Student: How can a nanobody grip a loop-rich site where greasy side chains sit among acidic ones? The target is a bacterial integron gene cassette protein.

Target sequence: MTAIGIPKDVQSSAQQIVERFNQANLRSSAVYVARFKGMYLYLDRKDYGSAPVAICRLKYTGSFNNWGFAIFKHSSNRYDSEEFMFPGAIYLDGTIEGAMRCSLEAYPP

Starting nanobody: DVQLVESGGGLVQPGGSLRLSCAASGFTFSTSIMSWFRQAPGKEREFIGAITSGDYPLYYADSEKGRFTISRDNSKNTLYLQMNSLRPEDTAVYYCAAQTRSGGWGIDGIDYWGQGTLVTVSS

Structure prediction before any mutation:
């Protein structure tokens, strides 16, 4: 058995959402890069052509629009699923788009 | 003209329960992140927990997990804190807090504070 992970069709749908968000909202200033590992979707971001930096992590819960969220805290070098006091937290709604919008406010390019 | 008004505090015996309310006005309650803090005598203000606009995600400080429950009623613009199995160390002034826009990190992101309601847990 391969590692239990996010279903392939969910990965494809998530990737399309990330790509569409980049095109619509970020153009040349930044680009989110999706990585899938286990039950997690990691969103890294390249700002102005820099190397990718960790931004947030989404946990697949079995429902496409009910992702768990963890902001990456550079101060502790960890994803923190218990931190909700940061800029943009009001956009968290279980969707990938909400997480991207929220993390864009928390970590502007 | 933003107001956060806590109520429901009082004297309670150890092992007892209290339900605090926070009535909100002057801002869009349903889209705000609402949270509870407390401050015991001689201590710093302590985060208890928060609830987002969609009732998800909920966050509780580790020390309060399993005893306290945060909820909100958007139709009444009211935030609640249900406290069970109360202990003397829960004695504090309890504060309602609101984050109504993209603010800063941690406590600096709180836009409005209530005046507080005193909870005393004593025999």
């Amino acid at each position: 058995m391969t590692a239990i992970g996010i279903p392939k069709d969910v990965q494809s749908s998530a990737q399309q959402i990330v790509e569409r968000f980049n095109q619509a909202n970020l153009r040349s200033s930044a680009v989110y890069v999706a990585r899938f590992k286990g039950m997690y979707l990691y969103l890294d971001r390249k700002d102005y052509g820099s190397a990718p930096v960790a931004i947030c992590r989404l946990k697949y819960t079995g429902s496409f629009n009910n992702w768990g969220f963890a902001i990456f805290k550079h101060s502790s070098n960890r994803y923190d699923s218990e931190e909700f006091m940061f800029p943009g937290a009001i956009y968290l709604d279980g969707t990938i788009e909400g997480a991207m919008r929220c993390s864009l406010e928390a970590y502007p390019p | 003209d933003v107001q956060l008004v806590e109520s429901g505090g009082g004297l309670v015996q150890p092992g007892g329960s209290l339900r605090l309310s926070c009535a909100a006005s002057g801002f869009t309650f349903s889209t705000s992140i609402m949270s509870w803090f407390r401050q015991a005598p001689g201590k710093e203000r302590e985060f208890i927990g928060a609830i987002t606009s969609g009732d998800y995600p909920l966050y509780y400080a580790d020390s309060e997990k399993g005893r306290f429950t945060i909820s909100r009623d958007n139709s009444k613009n009211t935030l609640y804190l249900q406290m069970n199995s109360l202990r003397p160390e829960d004695t504090a002034v309890y504060y309602c807090a609101a984050q109504t826009r993209s603010g800063g990190w941690g406590i600096d992101g709180i836009d409005y504070w209530g005046q507080g309601t005193l909870v005393t847990v004593s025999s």

Tutor: It must cover nonpolar surface without stranding polar groups. Every structure and outcome here is predicted, not measured. Numbering is sequential along each chain, and residues are the nanobody's unless I call them the target's. Each candidate modifies the parent sequence, the best design so far.

Student: Is the predicted effect of G103W with W105M on affinity positive, negative, or null?

Tutor: Negative, so the starting sequence stays. Neither it nor this CDR3 variant docks convincingly, leaving no contacts to explain why.

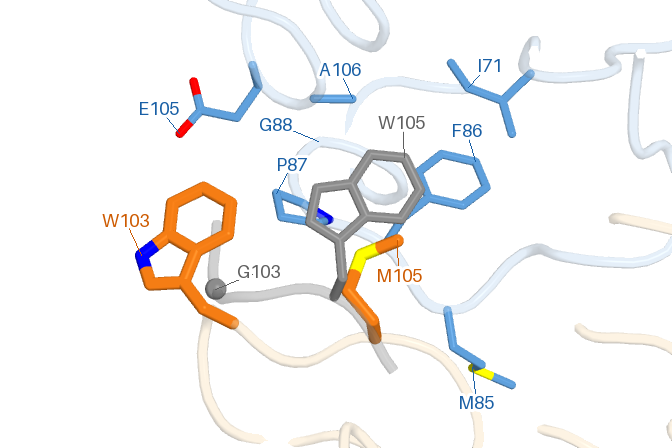
G103W and W105M near target Met85, Phe86 and Pro87, with old side chains gray, new ones orange and target residues blue. Throughout, dashed lines are the polar contacts of just the one model drawn; only those that persist from model to model count as bonds in the text.

Student: Does I33V improve predicted binding?

Tutor: Yes, and it is kept. The nanobody now takes a definite position, with Val33 in CDR1 against target Ala89 and Ile90. Valine is one carbon smaller, which may let it fit this nonpolar patch.

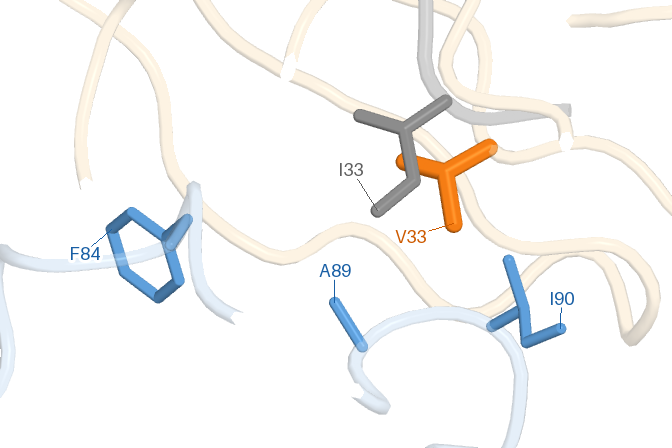
I33V with target Phe84, Ala89 and Ile90.

Student: Is S53G an upgrade?

Tutor: No, more of a predicted sidegrade, and it is not kept. Ser53 in CDR2 only grazes target Ile90, so little seems lost when glycine makes no lasting contact.

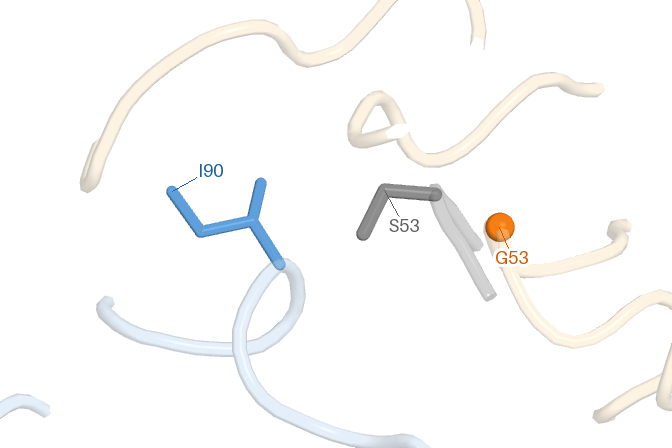
S53G with target Ile90.

Student: How would you classify binding after Y59N with G106Y?

Tutor: Greatly decreased in the prediction, with no reliable docking. In the parent sequence, Tyr59 in CDR2 lies against target Glu82 and Phe84, while Gly106 in CDR3 hydrogen-bonds to target Met85, backbone to backbone. Losing the ring or crowding that bond could be responsible.

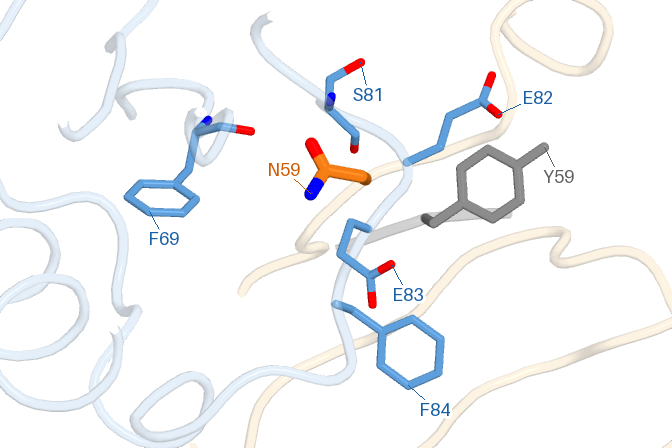
Y59N with target Glu82 and Phe84.

Student: Judge G109A: does modelled binding drop?

Tutor: No, it climbs, and Ala109 is kept. Glycine has no steady partner at this CDR3 position, whereas alanine's methyl meets target Met85. That nonpolar contact apparently outweighs losing Gln99's hydrogen bond to the target's Phe86 backbone.

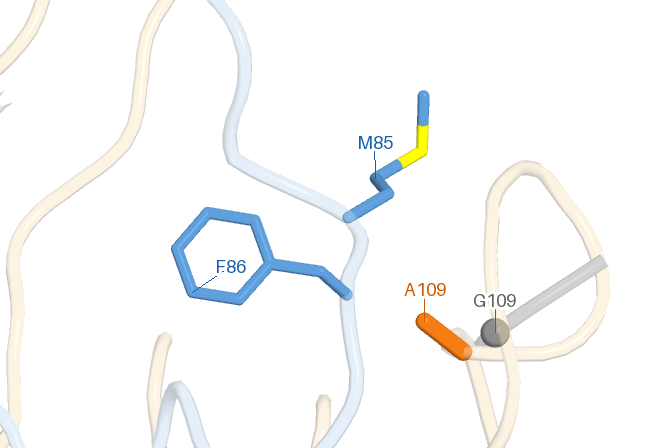
G109A with target Met85 and Phe86.

Student: What is the expected effect on affinity of T31R, D55G, Q99M and I107S together?

Tutor: Strongly negative, and the docking becomes uncertain. Beforehand, Thr31 brushes target Ile90, Ile107 brushes target Met85, Gln99 skims both and their neighbours, and Asp55 has no stable contact. Such light contacts single out no culprit.

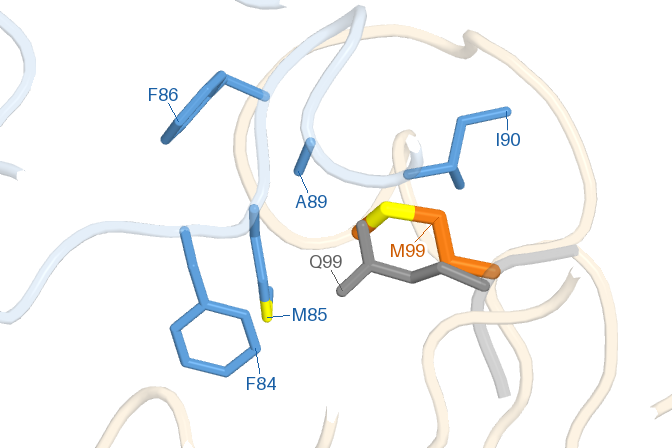
Q99M with target Phe84, Met85, Phe86 and Ile90.

Student: Does T100V represent an improvement?

Tutor: No, predicted binding is neither better nor worse, so Thr100 stays. Either side chain only grazes target Ile90 from CDR3. Ser53 loses a hydrogen bond to the target's Leu92 backbone, at no evident cost.

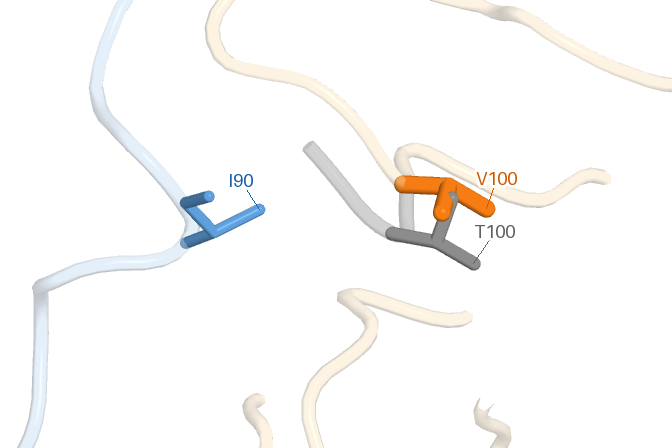
T100V with target Ile90.

Student: Is combining G54A, P57I, Q99D and G103T an upgrade?

Tutor: No, a computed sidegrade, and it is set aside. Ala54 settles against target Asp93 and Asp99 against target Met85, while positions 57 and 103 still touch little or nothing. Tyr56 gains a hydrogen bond to the target's Phe69 backbone, but Ser53 loses its bond to target Leu92 and Tyr59 leaves target Phe84. Gains and losses may cancel.

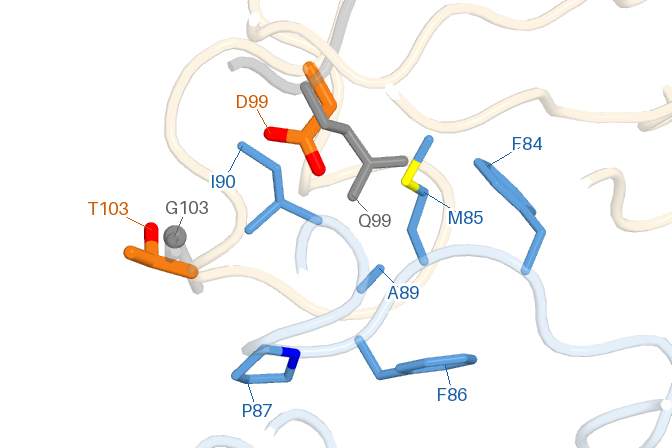
Q99D and G103T with target Met85, Phe86 and Pro87.

Student: Classify predicted binding with P57I alone: increased, decreased, or unchanged?

Tutor: Unchanged, so the parent sequence stands. Neither proline nor isoleucine engages the target steadily from this CDR2 position.

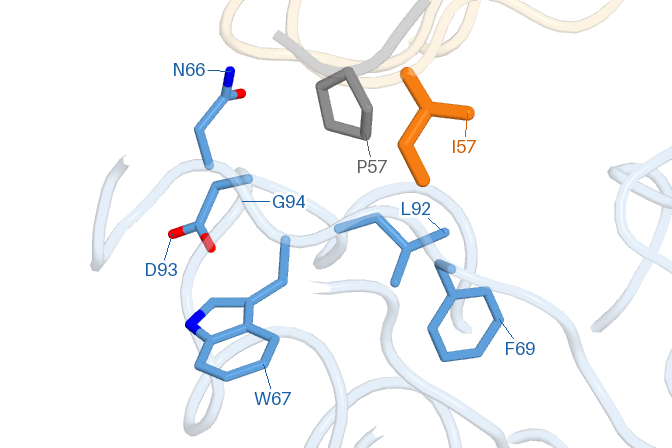
P57I with target Phe69, Leu92 and Asp93.

Student: Does binding drop with S53T?

Tutor: No, it is predicted to hold steady, and serine stays. In this parent sequence, Ser53 hydrogen-bonds to the target backbone at Ile90 and Leu92. Threonine keeps the latter bond and trades the former for packing, apparently an even exchange.

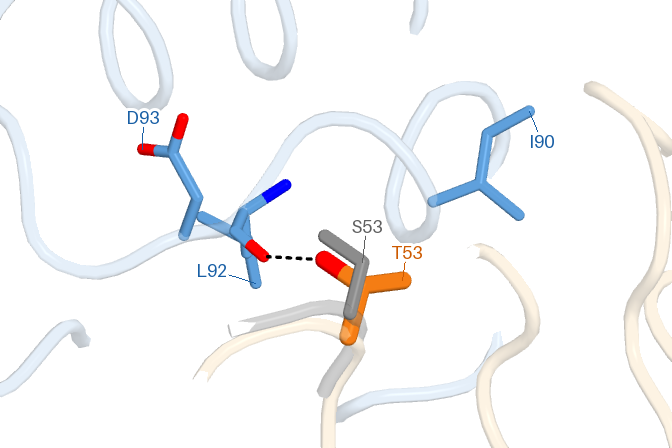
S53T with target Ile90 and Leu92.

Student: Is V33Y positive, negative, or null for predicted affinity?

Tutor: Strongly negative. Val33 nestles against target Phe84, Ala89 and Ile90, whereas tyrosine yields no credible complex. Its long, hydroxyl-tipped side chain probably cannot fit there.

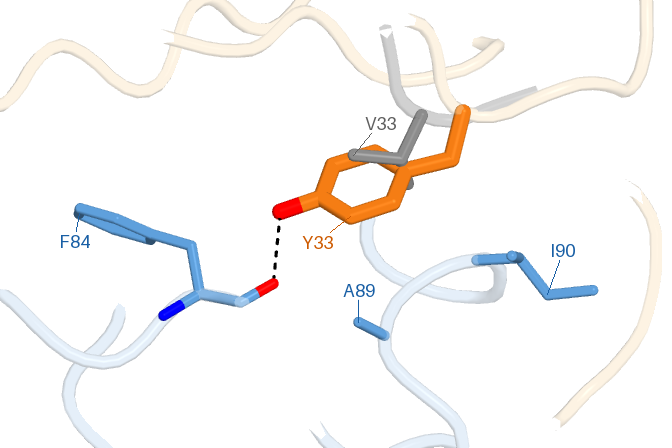
V33Y with target Phe84, Ala89 and Ile90.

Student: Does the candidate with T31S, P57I, L58W and I107Y improve binding?

Tutor: Yes, a predicted improvement, and all four carry forward. Where Leu58 has no steady contact, Trp58 in CDR2 covers target Phe84 and hydrogen-bonds to the target's Glu83 backbone. Position 107 goes from grazing target Met85 to resting on target Phe84, while 31 and 57 remain peripheral. Tyr56 also gains the bond to target Phe69. The new rings plausibly help, but neither is tested alone.

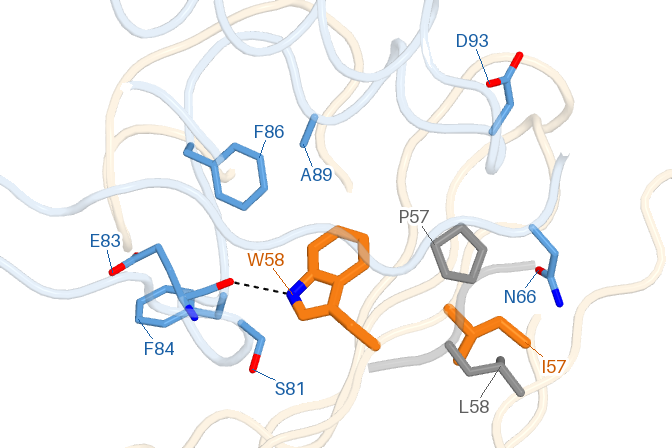
L58W and P57I with target Glu83, Phe84 and Phe86.

Student: Is V33F an upgrade?

Tutor: No, a predicted downgrade. Phenylalanine still reaches target Ala89 and Ile90, swapping target Met85 for Phe84. However, Thr52 loses its hydrogen bond to the target's Leu92 backbone, and Tyr56 its packing against target Phe69. The extra bulk may displace CDR2.

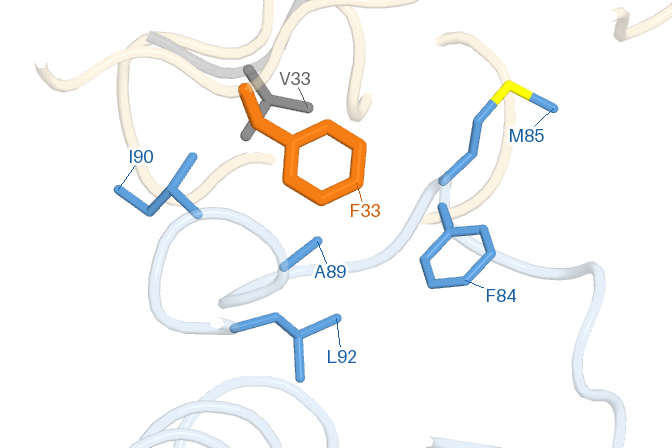
V33F with target Phe84, Met85, Ala89 and Ile90.

Student: How would you classify binding with Y56F?

Tutor: Sharply decreased, by prediction. The ring still lies on target Leu92 and Asp93, but without the hydroxyl, the hydrogen bond to the target's Phe69 backbone disappears. Trp58's bond to target Glu83 goes too, suggesting that one hydroxyl helps position the whole loop.

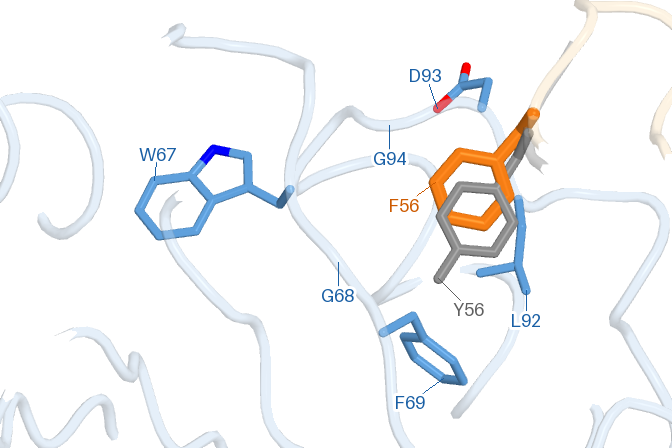
Y56F with target Phe69, Leu92, Asp93 and Gly94.

Student: Judge S53F: does computed binding drop?

Tutor: No, it holds steady, and the substitution is not kept. Serine now barely reaches target Ile90, and phenylalanine finds no lasting partner. Trp58 gains a hydrogen bond to the target's Phe84 backbone without apparent benefit.

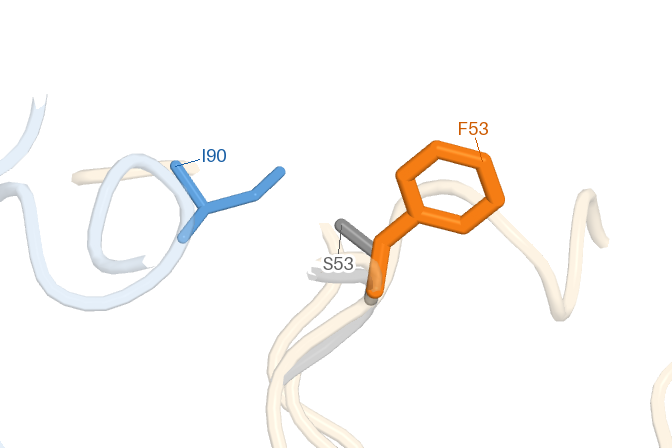
S53F with target Ile90.

Student: What effect do S32R, V33L, S53I and Y107F together have on predicted affinity?

Tutor: A strongly negative one. Leu33 retains only target Ala89 among valine's partners. Ile53 leans on target Ile90, position 32 still just skims it, and Phe107 shifts from target Phe84 to Met85. Tyr56 and Trp58 both lose their bonds to the target backbone, a plausible cause that cannot be assigned to one substitution.

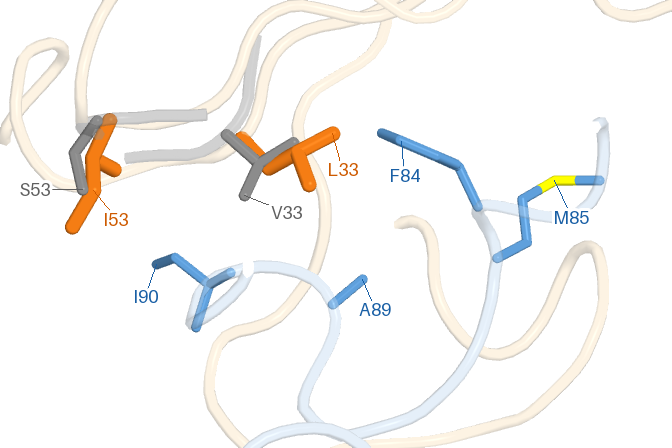
V33L and S53I with target Met85, Ala89 and Ile90.

Student: Does G54A by itself improve modelled binding?

Tutor: Yes, and it joins the parent sequence. Glycine only brushes target Leu92 and Asp93, while alanine sits against that aspartate, probably filling a small gap. In the earlier neutral combination, its companions or the different parent sequence may have hidden the benefit.

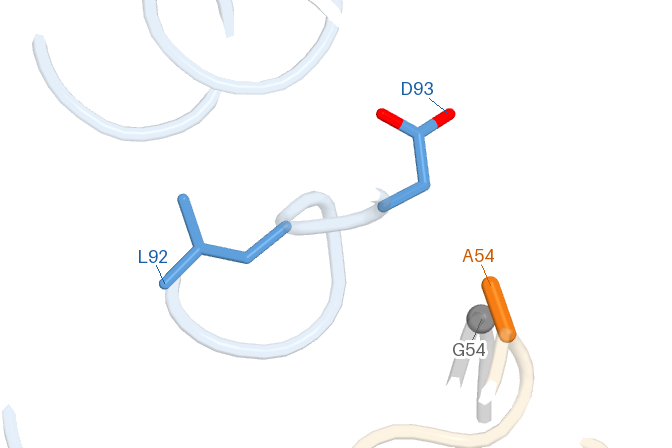
G54A with target Leu92 and Asp93.

Student: Is S53G with D55G an upgrade?

Tutor: Yes, a predicted upgrade, and both are kept. Neither position holds the target before or after, so the effect looks indirect. Ser35 and Ala50 now meet target Phe84 and Trp58 reaches target Glu82, although Val33 and Gln99 leave target Met85 and Ala61 loses a hydrogen bond to target Glu82. Glycines may let CDR2 settle differently, and removing a negative charge may suit this acidic site.

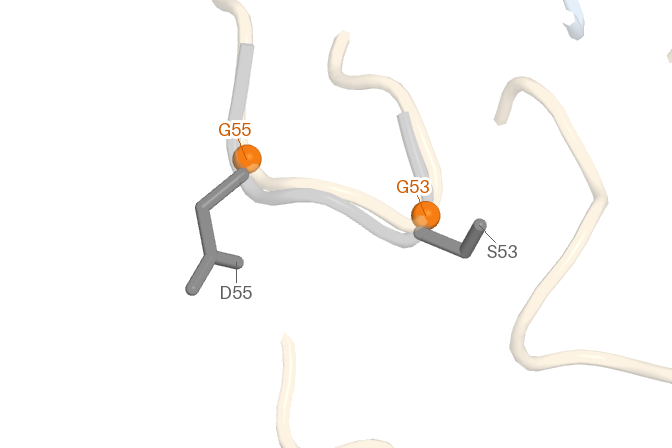
S53G and D55G, with no target residue near enough to draw.

Student: Classify binding with S35M, A50F, Y56L and R101W.

Tutor: Greatly decreased in the model. The enlarged residues at 35 and 50 leave target Phe84 for Met85, with Phe50 also reaching target Phe86 and Leu92. Leu56 lacks the bond to target Phe69, Trp58 loses its hold on target Glu83, Phe84 and Phe86, and position 101 still only grazes target Ile90. Crowding and the missing hydroxyl could both contribute.

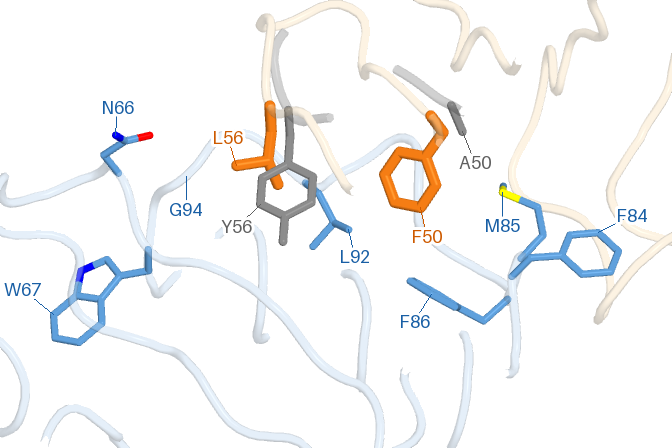
Y56L and A50F with target Phe84, Met85, Phe86 and Leu92.

Student: Which design is best overall?

Tutor: The one carrying T31S, I33V, S53G, G54A, D55G, P57I, L58W, I107Y and G109A. It has a confidently modelled interface and is predicted to bind far better than the start.

Final sequence: DVQLVESGGGLVQPGGSLRLSCAASGFTFSSSVMSWFRQAPGKEREFIGAITGAGYIWYYADSEKGRFTISRDNSKNTLYLQMNSLRPEDTAVYYCAAQTRSGGWGYDAIDYWGQGTLVTVSS

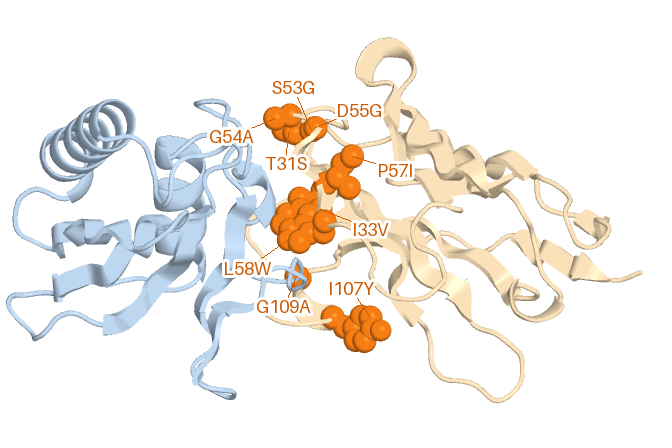
The final complex, with the target pale blue, the nanobody pale orange and side chains that differ from the start as orange spheres.

Student: So what does this target want from a binder?

Tutor: The predictions favor nonpolar cover for its greasy side chains, combined with hydrogen bonds to its backbone. Target Phe84 is surrounded by the small Ser35 and Ala50, the framework rings Phe37 and Phe47, and Trp58 and Gln99. Target Met85 meets Tyr107, Ala109 and Ile110, while Trp105 spreads across target Ile71, Phe86 and Pro87.

Hydrogen bonds run from Thr52, Tyr56, Trp58, Gln99, Ser102 and Gly106 to the target backbone at Leu92, Phe69, Glu83, Phe84, Gly88 and Met85, respectively.

The clearest predicted preferences are tyrosine with its hydroxyl at 56, compact valine at 33, and alanine's methyl at 54 and 109. Tryptophan at 58, tyrosine at 107 and glycines at 53 and 55 are favored as parts of combinations, while single substitutions at 53, 57 and 100 matter little. The predictions argue against aromatic bulk at 33, against losing the hydroxyl at 56 and, less directly, against enlarging 35, 50 or 106.